# A nanobody against HslJ: shaping the interface

An exposed loop, an apolar patch and several arginines make an awkward site: a binder must bury greasy surface while accommodating nearby backbone groups and positive charges. The target here is the heat shock protein HslJ from Rhizobiaceae, possibly a single domain of it. The structures are all models, so read every effect on binding as computed rather than measured.

Target: MKFFTAACAGVFLASAVSAADVPSALQGRWLAESIDGGGVIDRLQTTLEVSAEGGFFGNGGCNRYRGQLKFADKGVAFGPAAATRMACPPATMDQEMKFFRALGEVADFAYDAATRKLTLSDKAGKPLVVLARMDEPAQITITVPGAQSVERNQVAYRCGEETVIADYINAGAVSLVTLTRGDTFTVAANVLAASGAKYAGDALVWWVKGDDATLFDLTKGENDPGLTCAPDA

Starting nanobody: QVQLQESGGGLVQAGGSLRLSCAASAAIFNTYAMGWYRQAPGKERAAAAAALDLVFGNAADSVKGRFTISRDNAKNTVYLQMNSLKPEDTAVYYCAAYDIFEDRIDYWGQGTQVTVSS

The predicted pose of the binder on its target:
Amino acid sequence: MKFFTAACAGVFLASAVSAADVPSALQGRWLAESIDGGGVIDRLQTTLEVSAEGGFFGNGGCNRYRGQLKFADKGVAFGPAAATRMACPPATMDQEMKFFRALGEVADFAYDAATRKLTLSDKAGKPLVVLARMDEPAQITITVPGAQSVERNQVAYRCGEETVIADYINAGAVSLVTLTRGDTFTVAANVLAASGAKYAGDALVWWVKGDDATLFDLTKGENDPGLTCAPDA
Amino acid sequence: QVQLQESGGGLVQAGGSLRLSCAASAAIFNTYAMGWYRQAPGKERAAAAAALDLVFGNAADSVKGRFTISRDNAKNTVYLQMNSLKPEDTAVYYCAAYDIFEDRIDYWGQGTQVTVSS
Repeated sequence: MKFFTAACAGVFLASAVSAADVPSALQGRWLAESIDGGGVIDRLQTTLEVSAEGGFFGNGGCNRYRGQLKFADKGVAFGPAAATRMACPPATMDQEMKFFRALGEVADFAYDAATRKLTLSDKAGKPLVVLARMDEPAQITITVPGAQSVERNQVAYRCGEETVIADYINAGAVSLVTLTRGDTFTVAANVLAASGAKYAGDALVWWVKGDDATLFDLTKGENDPGLTCAPDA
Repeated sequence: QVQLQESGGGLVQAGGSLRLSCAASAAIFNTYAMGWYRQAPGKERAAAAAALDLVFGNAADSVKGRFTISRDNAKNTVYLQMNSLKPEDTAVYYCAAYDIFEDRIDYWGQGTQVTVSS
């Protein structure tokens, strides 16, 4: 007898299923590309995450959902799922409803390493959902010899109509800044300057004087005056 | 302040029916997964859900086909329809709000007693 009980997070009657029972090819974060053979709305992410512990969760398009995989001799299926019940535009609700219905019918899966896609199928082998693995962010770890601590300070800047998030990182003699500009991420190192703090990385120069900064894009030529940035109020 | 309020419990003969109600604030009703949980005498409250507001799948084999959860969105109310009641269904029934994101219950009702006589 198996139930979801929120008061007993991880204390379901089925919670004794070991992590070794979840196929590694099913684990991870997935983005739906096709539901019942139809496309998905371009800007609407329908997601699935499968944990090594056998939980599944994500966003159906509008509402978050969560459940536990069912283990059976014939394969892995999605057990009962609870969800929030927010209202969204009809097209969003339609994609979400189709996705939830499809998940409830899954009886098998296949991962294609050549395409890096996961197909969830019903018991007759009909594809129900096709998903792509979501990219995981890369990490870089740097150990600074002799540094006693790492200090970080994040400042949001308004640069014309653009927002730039600067994260200043200092560890001993090492001084860096990361610049986040929409989907673009740049790491710049502190370099010599006659005044202020100057950082260079990729094709960008970030030059801080007082509270303000100037962003130079070196691809625009040496005569470009740069973009003036002030801290967001 | 009471966040969830149950009503409708009582004494019923085996084979009978009851309908429980749980009124919630709009914020809870729209942002949580609502469910009914029961605590039999001598048992822990969260041991088994009586019915969950599921988007797919079945809640529990022991109540399969006998208990049905439903909603009235205009009244921010969930219901538990209990049919073909058995003496083993005797318990305190709680309405609860399950936080999908945090995977925990944030709010419990006060509970309503259901007693099924043989």

Numbering is sequential along each chain, not by an antibody scheme. The nanobody's CDR2 lies along the target loop from P80 to R85 and reaches a patch that includes target F78, F100 and L103. CDR3 meets the target's R64–R66 strand. Mutations are always in the nanobody, and each mutant is compared with the parent, the best design so far.

## CDR2 and the apolar patch

The first mutant combines L52P and F56L. Nanobody L52 has no stable contact, whereas nanobody F56 nestles among target F56, F78, A81, F100, L103 and G104. The pair is predicted to diminish binding. The pose moves, and leucine keeps the backbone hydrogen bond to target A81 but loses target F100 and G104. It probably fills the patch less well than the ring, though the proline may also distort CDR2.

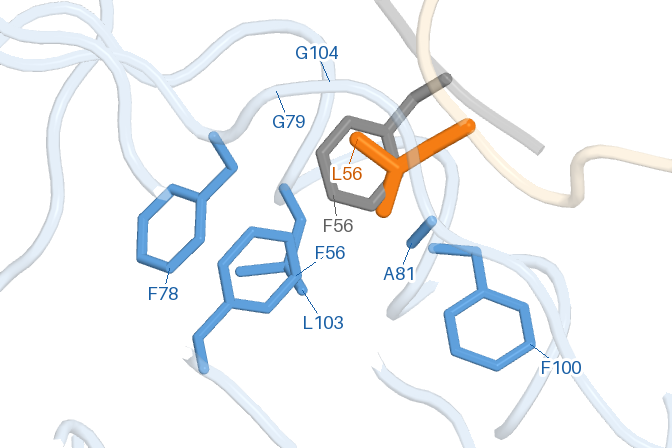
F56L beside target F56, F78, F100 and L103, with the old side chain gray, the new one orange and the target blue. Here and below, any dashes link polar atoms that lie close in one sampled model; the text counts only contacts that most of the models share.

Next come D53S, L54R and G57L. D53 forms a salt bridge with target R85, L54 rests against target P80–A82, and G57 grazes P80. This mutant is predicted to bind far worse, and it cannot be placed reliably on the target. Trading an acid for a base near R85 is a plausible cause, as is losing glycine's flexibility.

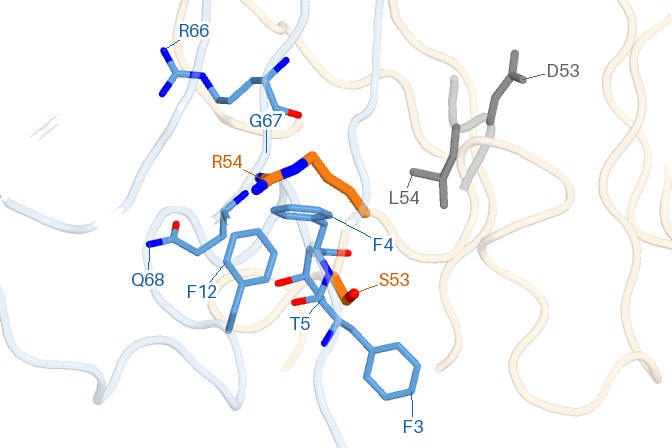
L54R and D53S, laid onto the parent's pose, with target F3, F4, T5, F12, R66 and Q68.

N58Y and I105T alter one residue that brushes target P80 and another with no persistent contact. Predicted binding is essentially unchanged. Tyrosine only brushes P80 too, and threonine finds no partner, so both positions look peripheral.

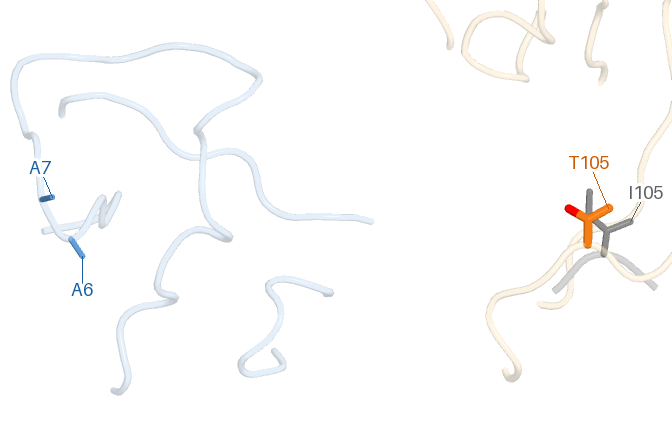
I105T with target A6 and A7.

L52Y, V55T and I105L change two residues without lasting contacts, along with V55, which lies against target A81, A83 and F100 and bonds to A81 backbone to backbone. The combination is expected to hurt badly, and no dependable pose emerges. Threonine has valine's shape but brings a hydroxyl into apolar surroundings, which may be costly; the bulkier tyrosine is another suspect.

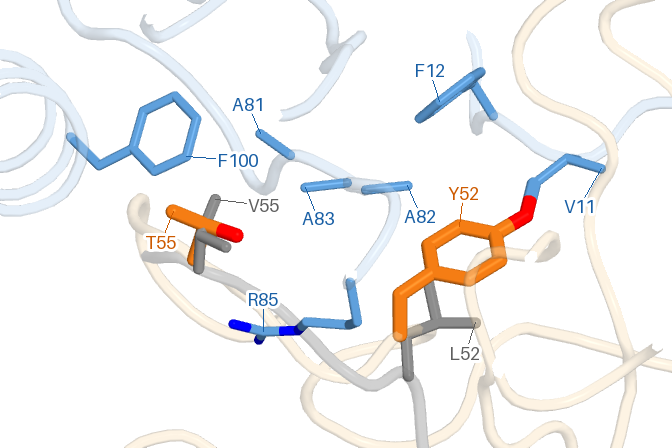
V55T and L52Y with target F12, A81–A83, R85 and F100.

## CDR1 and the target's central loop

Y32N, made alone, replaces a tyrosine that skims target T84. It comes out ahead in the prediction and becomes the parent. The pose shifts, leaving asparagine in light contact with target A83, T84 and R85. A smaller residue may let the loops settle together, but no strong new contact explains the gain.

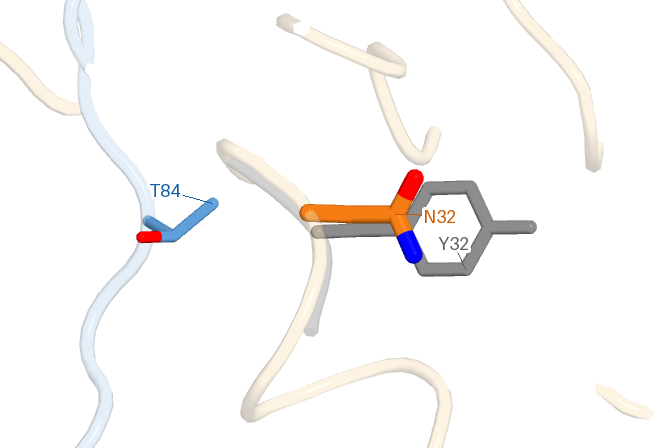
Y32N next to target T84.

N30D, N32H and F56R follow. Both asparagines sit at the fringe of the target loop, while nanobody F56 occupies the apolar patch. The mutant is predicted to bind worse. Arginine reaches only target G104, hydrogen bonding to its backbone; the bond to target A81 disappears, and nanobody L54 loses A81 too. A charged side chain seems a poor substitute for the ring, although it is not tested alone.

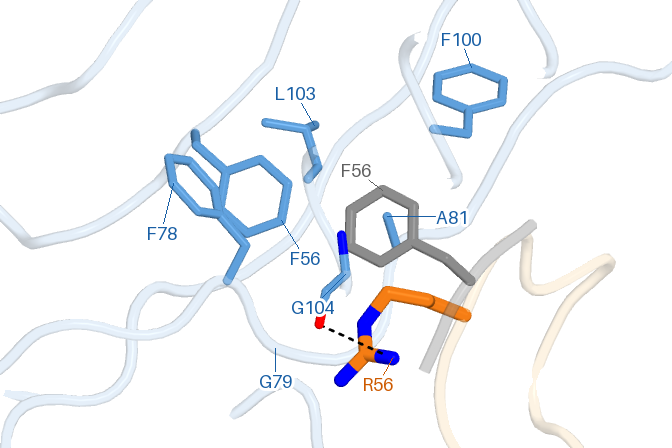
F56R with target F56, F78, A81, F100, L103 and G104.

D53T and G57R replace the acid paired with target R85 and the glycine near target P80. They are predicted to diminish binding sharply, leaving the pose uncertain. Both changes make CDR2 more positive beside an arginine, and both positions also changed in the earlier triple mutant, so their effects remain entangled.

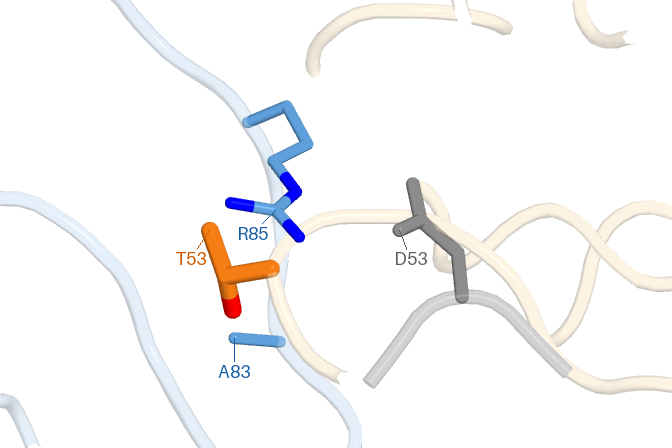
D53T, laid onto the parent's pose, with target A83 and R85.

Another mutant pairs L54P with I100F. L54 covers target P80–A82 and its backbone bonds to R85; I100 lies across target R64–R66, A82 and A83. It falls far behind in the prediction, with no trustworthy placement. Proline constrains the backbone and lacks an amide hydrogen, while phenylalanine may be too large for the space between strand and loop.

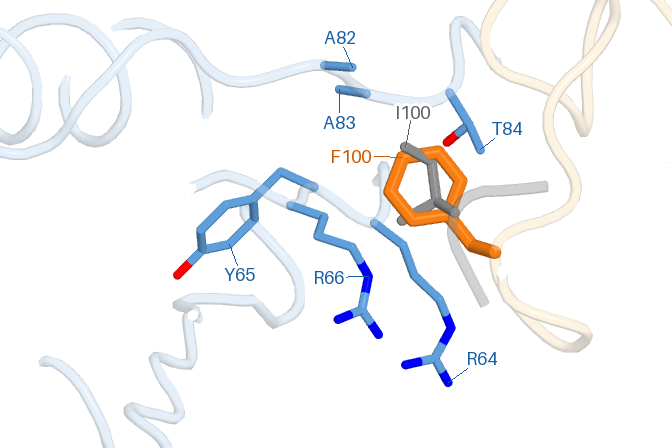
I100F, laid onto the parent's pose, with target R64–R66 and A82–T84.

N30D now appears alone, at a position lightly touching target T84, R85 and M86. The prediction hardly moves. Aspartate makes no salt bridge with R85, and its neutral effect suggests that N32H or F56R caused the earlier loss.

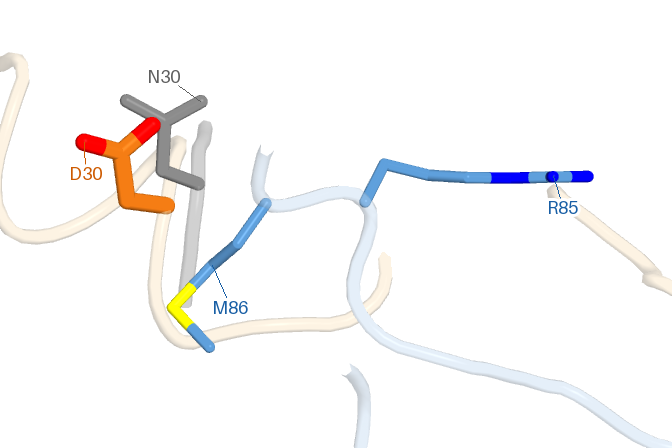
N30D near target R85 and M86.

## Around the target's arginines

L52Y and V55T return, this time with F101L. In this parent L52 contacts target A82, V55 holds its place by target A81, and F101 leans on target R64. The set is expected to hurt. Leucine still meets R64, but the pose shifts, positions 52 and 55 lose their contacts, and nanobody F56 loses its backbone bond to A81. The trouble probably lies in CDR2, though its two mutations are never separated.

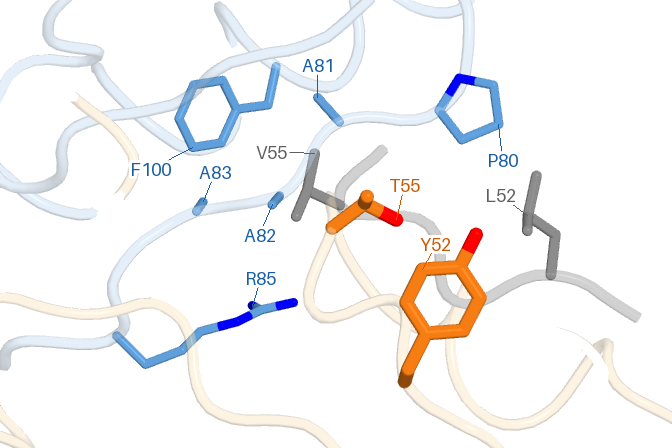
V55T and L52Y with target P80–A83, R85 and F100.

N30R and F101D change the asparagine near target T84–M86 and the phenylalanine against target R64. Together they are predicted to boost binding, and both are carried forward. D101 stays against R64 and adds a salt bridge, while R30 only grazes target T84 and M86. Charge pairing is the likelier explanation, but neither mutation is isolated.

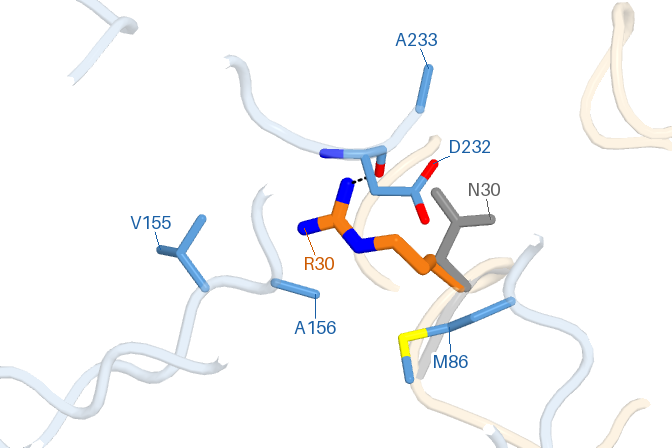
N30R, with the old binder laid onto the new pose, near target M86, V155, A156, D232 and A233.

T31N and I100V replace a threonine that brushes target T84 and the isoleucine spanning strand and loop. This mutant is predicted to bind better and takes over as parent. Valine gives up target Y65 but keeps the backbone bond to R66, and N31 lightly touches target R64 and T84. In the shifted pose, nanobody R30 gains a backbone bond to target R85 and L52 meets target A82, so a subtle reseating may be responsible.

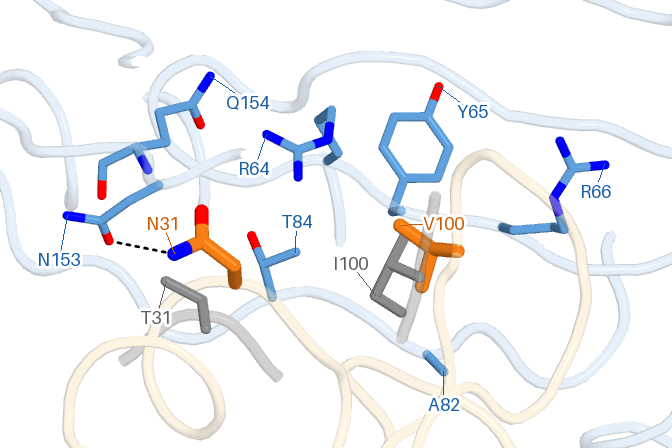
I100V and T31N with target R64–R66, A82, T84, N153 and Q154.

R30Y and D53S involve two partners of target R85, one through the backbone and one through a salt bridge. The pair comes out behind in the prediction. As the pose moves, tyrosine retains target M86 but loses the backbone bond, and serine offers R85 only a neutral hydrogen bond. Either change could loosen the hold on this loop.

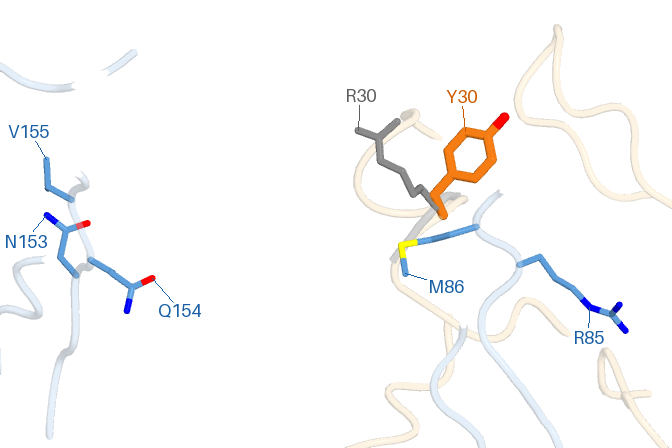
R30Y with target R85, M86 and N153–V155.

R30N, N32Y and V100I restore three starting residues. R30 engages target R85 and M86, N32 skims the loop, and V100 meets target R64, R66, A82 and A83. The prediction is about level, so the parent stays. Isoleucine regains target Y65, while position 30 loses its backbone bond and L52 loses target A82. These effects may cancel, or the retained N31 and D101 may matter more; either way, the three replaced residues are not essential as a set.

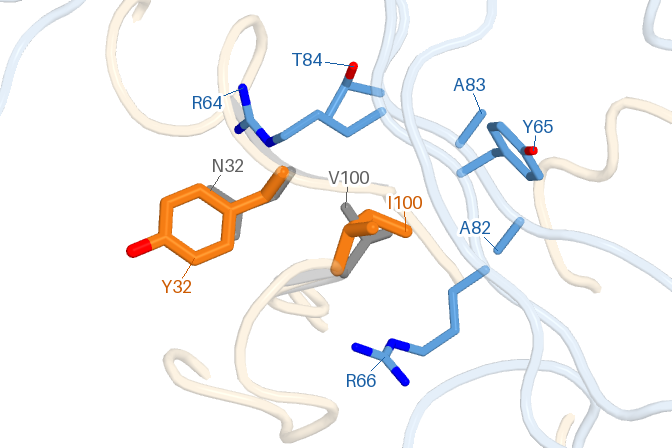
V100I and N32Y with target R64–R66 and A82–T84.

D53E, E102R and D106G alter the acid bridging to target R85 and two CDR3 acids without stable contacts. The trio is expected to help, and it becomes the parent. Yet E53 merely brushes target A81, A82 and R85, with no salt bridge, L52 loses A82, and the new CDR3 residues find no partner. The contacts do not explain this gain; loop conformation or overall charge might.

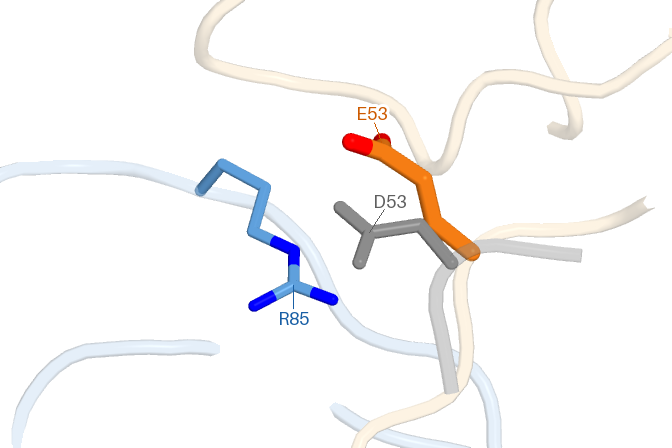
D53E beside target R85.

## CDR3 beside target F12 and A82

N31D accompanies Y98K. N31 grazes target T84, and Y98 rests against target F12 and A82. The mutant is predicted to bind worse. The pose shifts and V100 picks up target T84, but D31 stays peripheral and lysine makes no lasting contact. Loss of the aromatic surface is the likely cost.

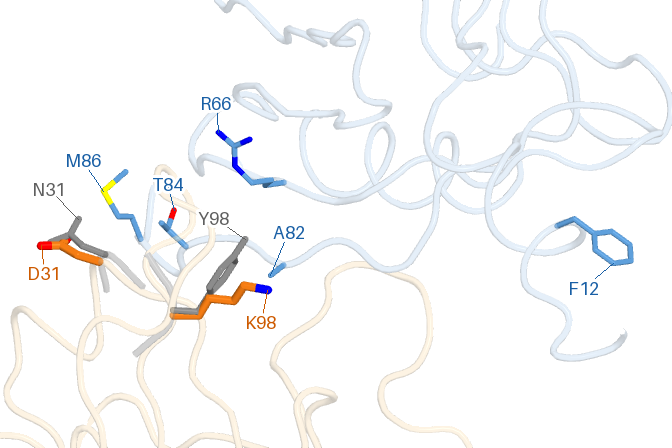
N31D and Y98K with target F12, R66, A82, T84 and M86.

N31Q and Y98D change the same two residues, again those touching target T84, F12 and A82. They are predicted to diminish binding greatly. Q31 remains marginal. Nanobody D98 and D103 both form salt bridges with target R66, but V100 and D101 lose their backbone bonds to it. The new ion pairs apparently cannot repay the loss of those bonds and the ring.

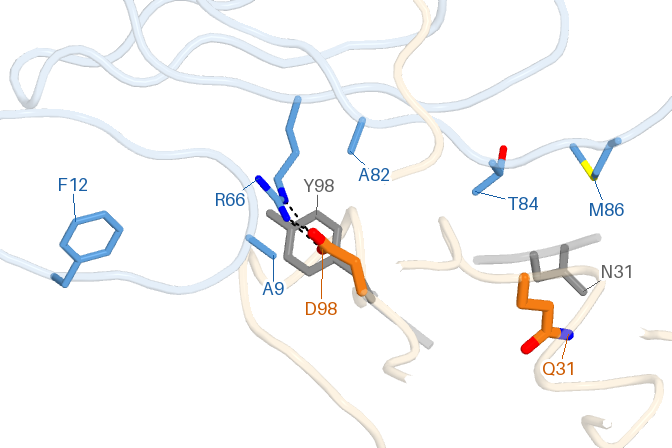
N31Q and Y98D with target A9, F12, R66, A82, T84 and M86.

## What the site asks of a binder

The best design carries N30R, T31N, Y32N, D53E, I100V, F101D, E102R and D106G. It is predicted to bind far better than the starting nanobody, with a confidently modeled interface.

Final nanobody: QVQLQESGGGLVQAGGSLRLSCAASAAIFRNNAMGWYRQAPGKERAAAAAALELVFGNAADSVKGRFTISRDNAKNTVYLQMNSLKPEDTAVYYCAAYDVDRDRIGYWGQGTQVTVSS

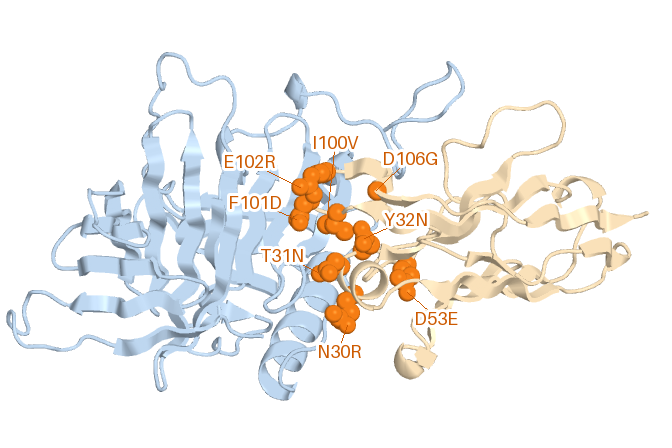
The final complex, with the target pale blue, the nanobody pale orange and side chains that differ from the start as orange spheres.

The predictions favor an apolar CDR2 tip: leucine at 54 and valine at 55 along the target loop, and phenylalanine at 56 in the patch, with the backbone bonds to target A81 and R85 intact. In CDR3 they favor tyrosine at 98 against target F12 and A82, valine or isoleucine at 100, and aspartate at 101 paired with target R64, while the backbone grips target R66.

Position 53 does best with an acid, although its salt bridge is dispensable. Nanobody R30 supplies a backbone bond to target R85, but CDR1 is fairly tolerant, as positions 58 and 105 appear to be.

Most of the warnings come from combined mutations and so are tentative. The predictions argue against charged residues at 54, 56 or 98, proline in CDR2, bulky replacements for L52, G57 or the residue at 100, and a hydroxyl at 55. Above all, they disfavor gaining a polar contact at the expense of apolar packing and backbone hydrogen bonds.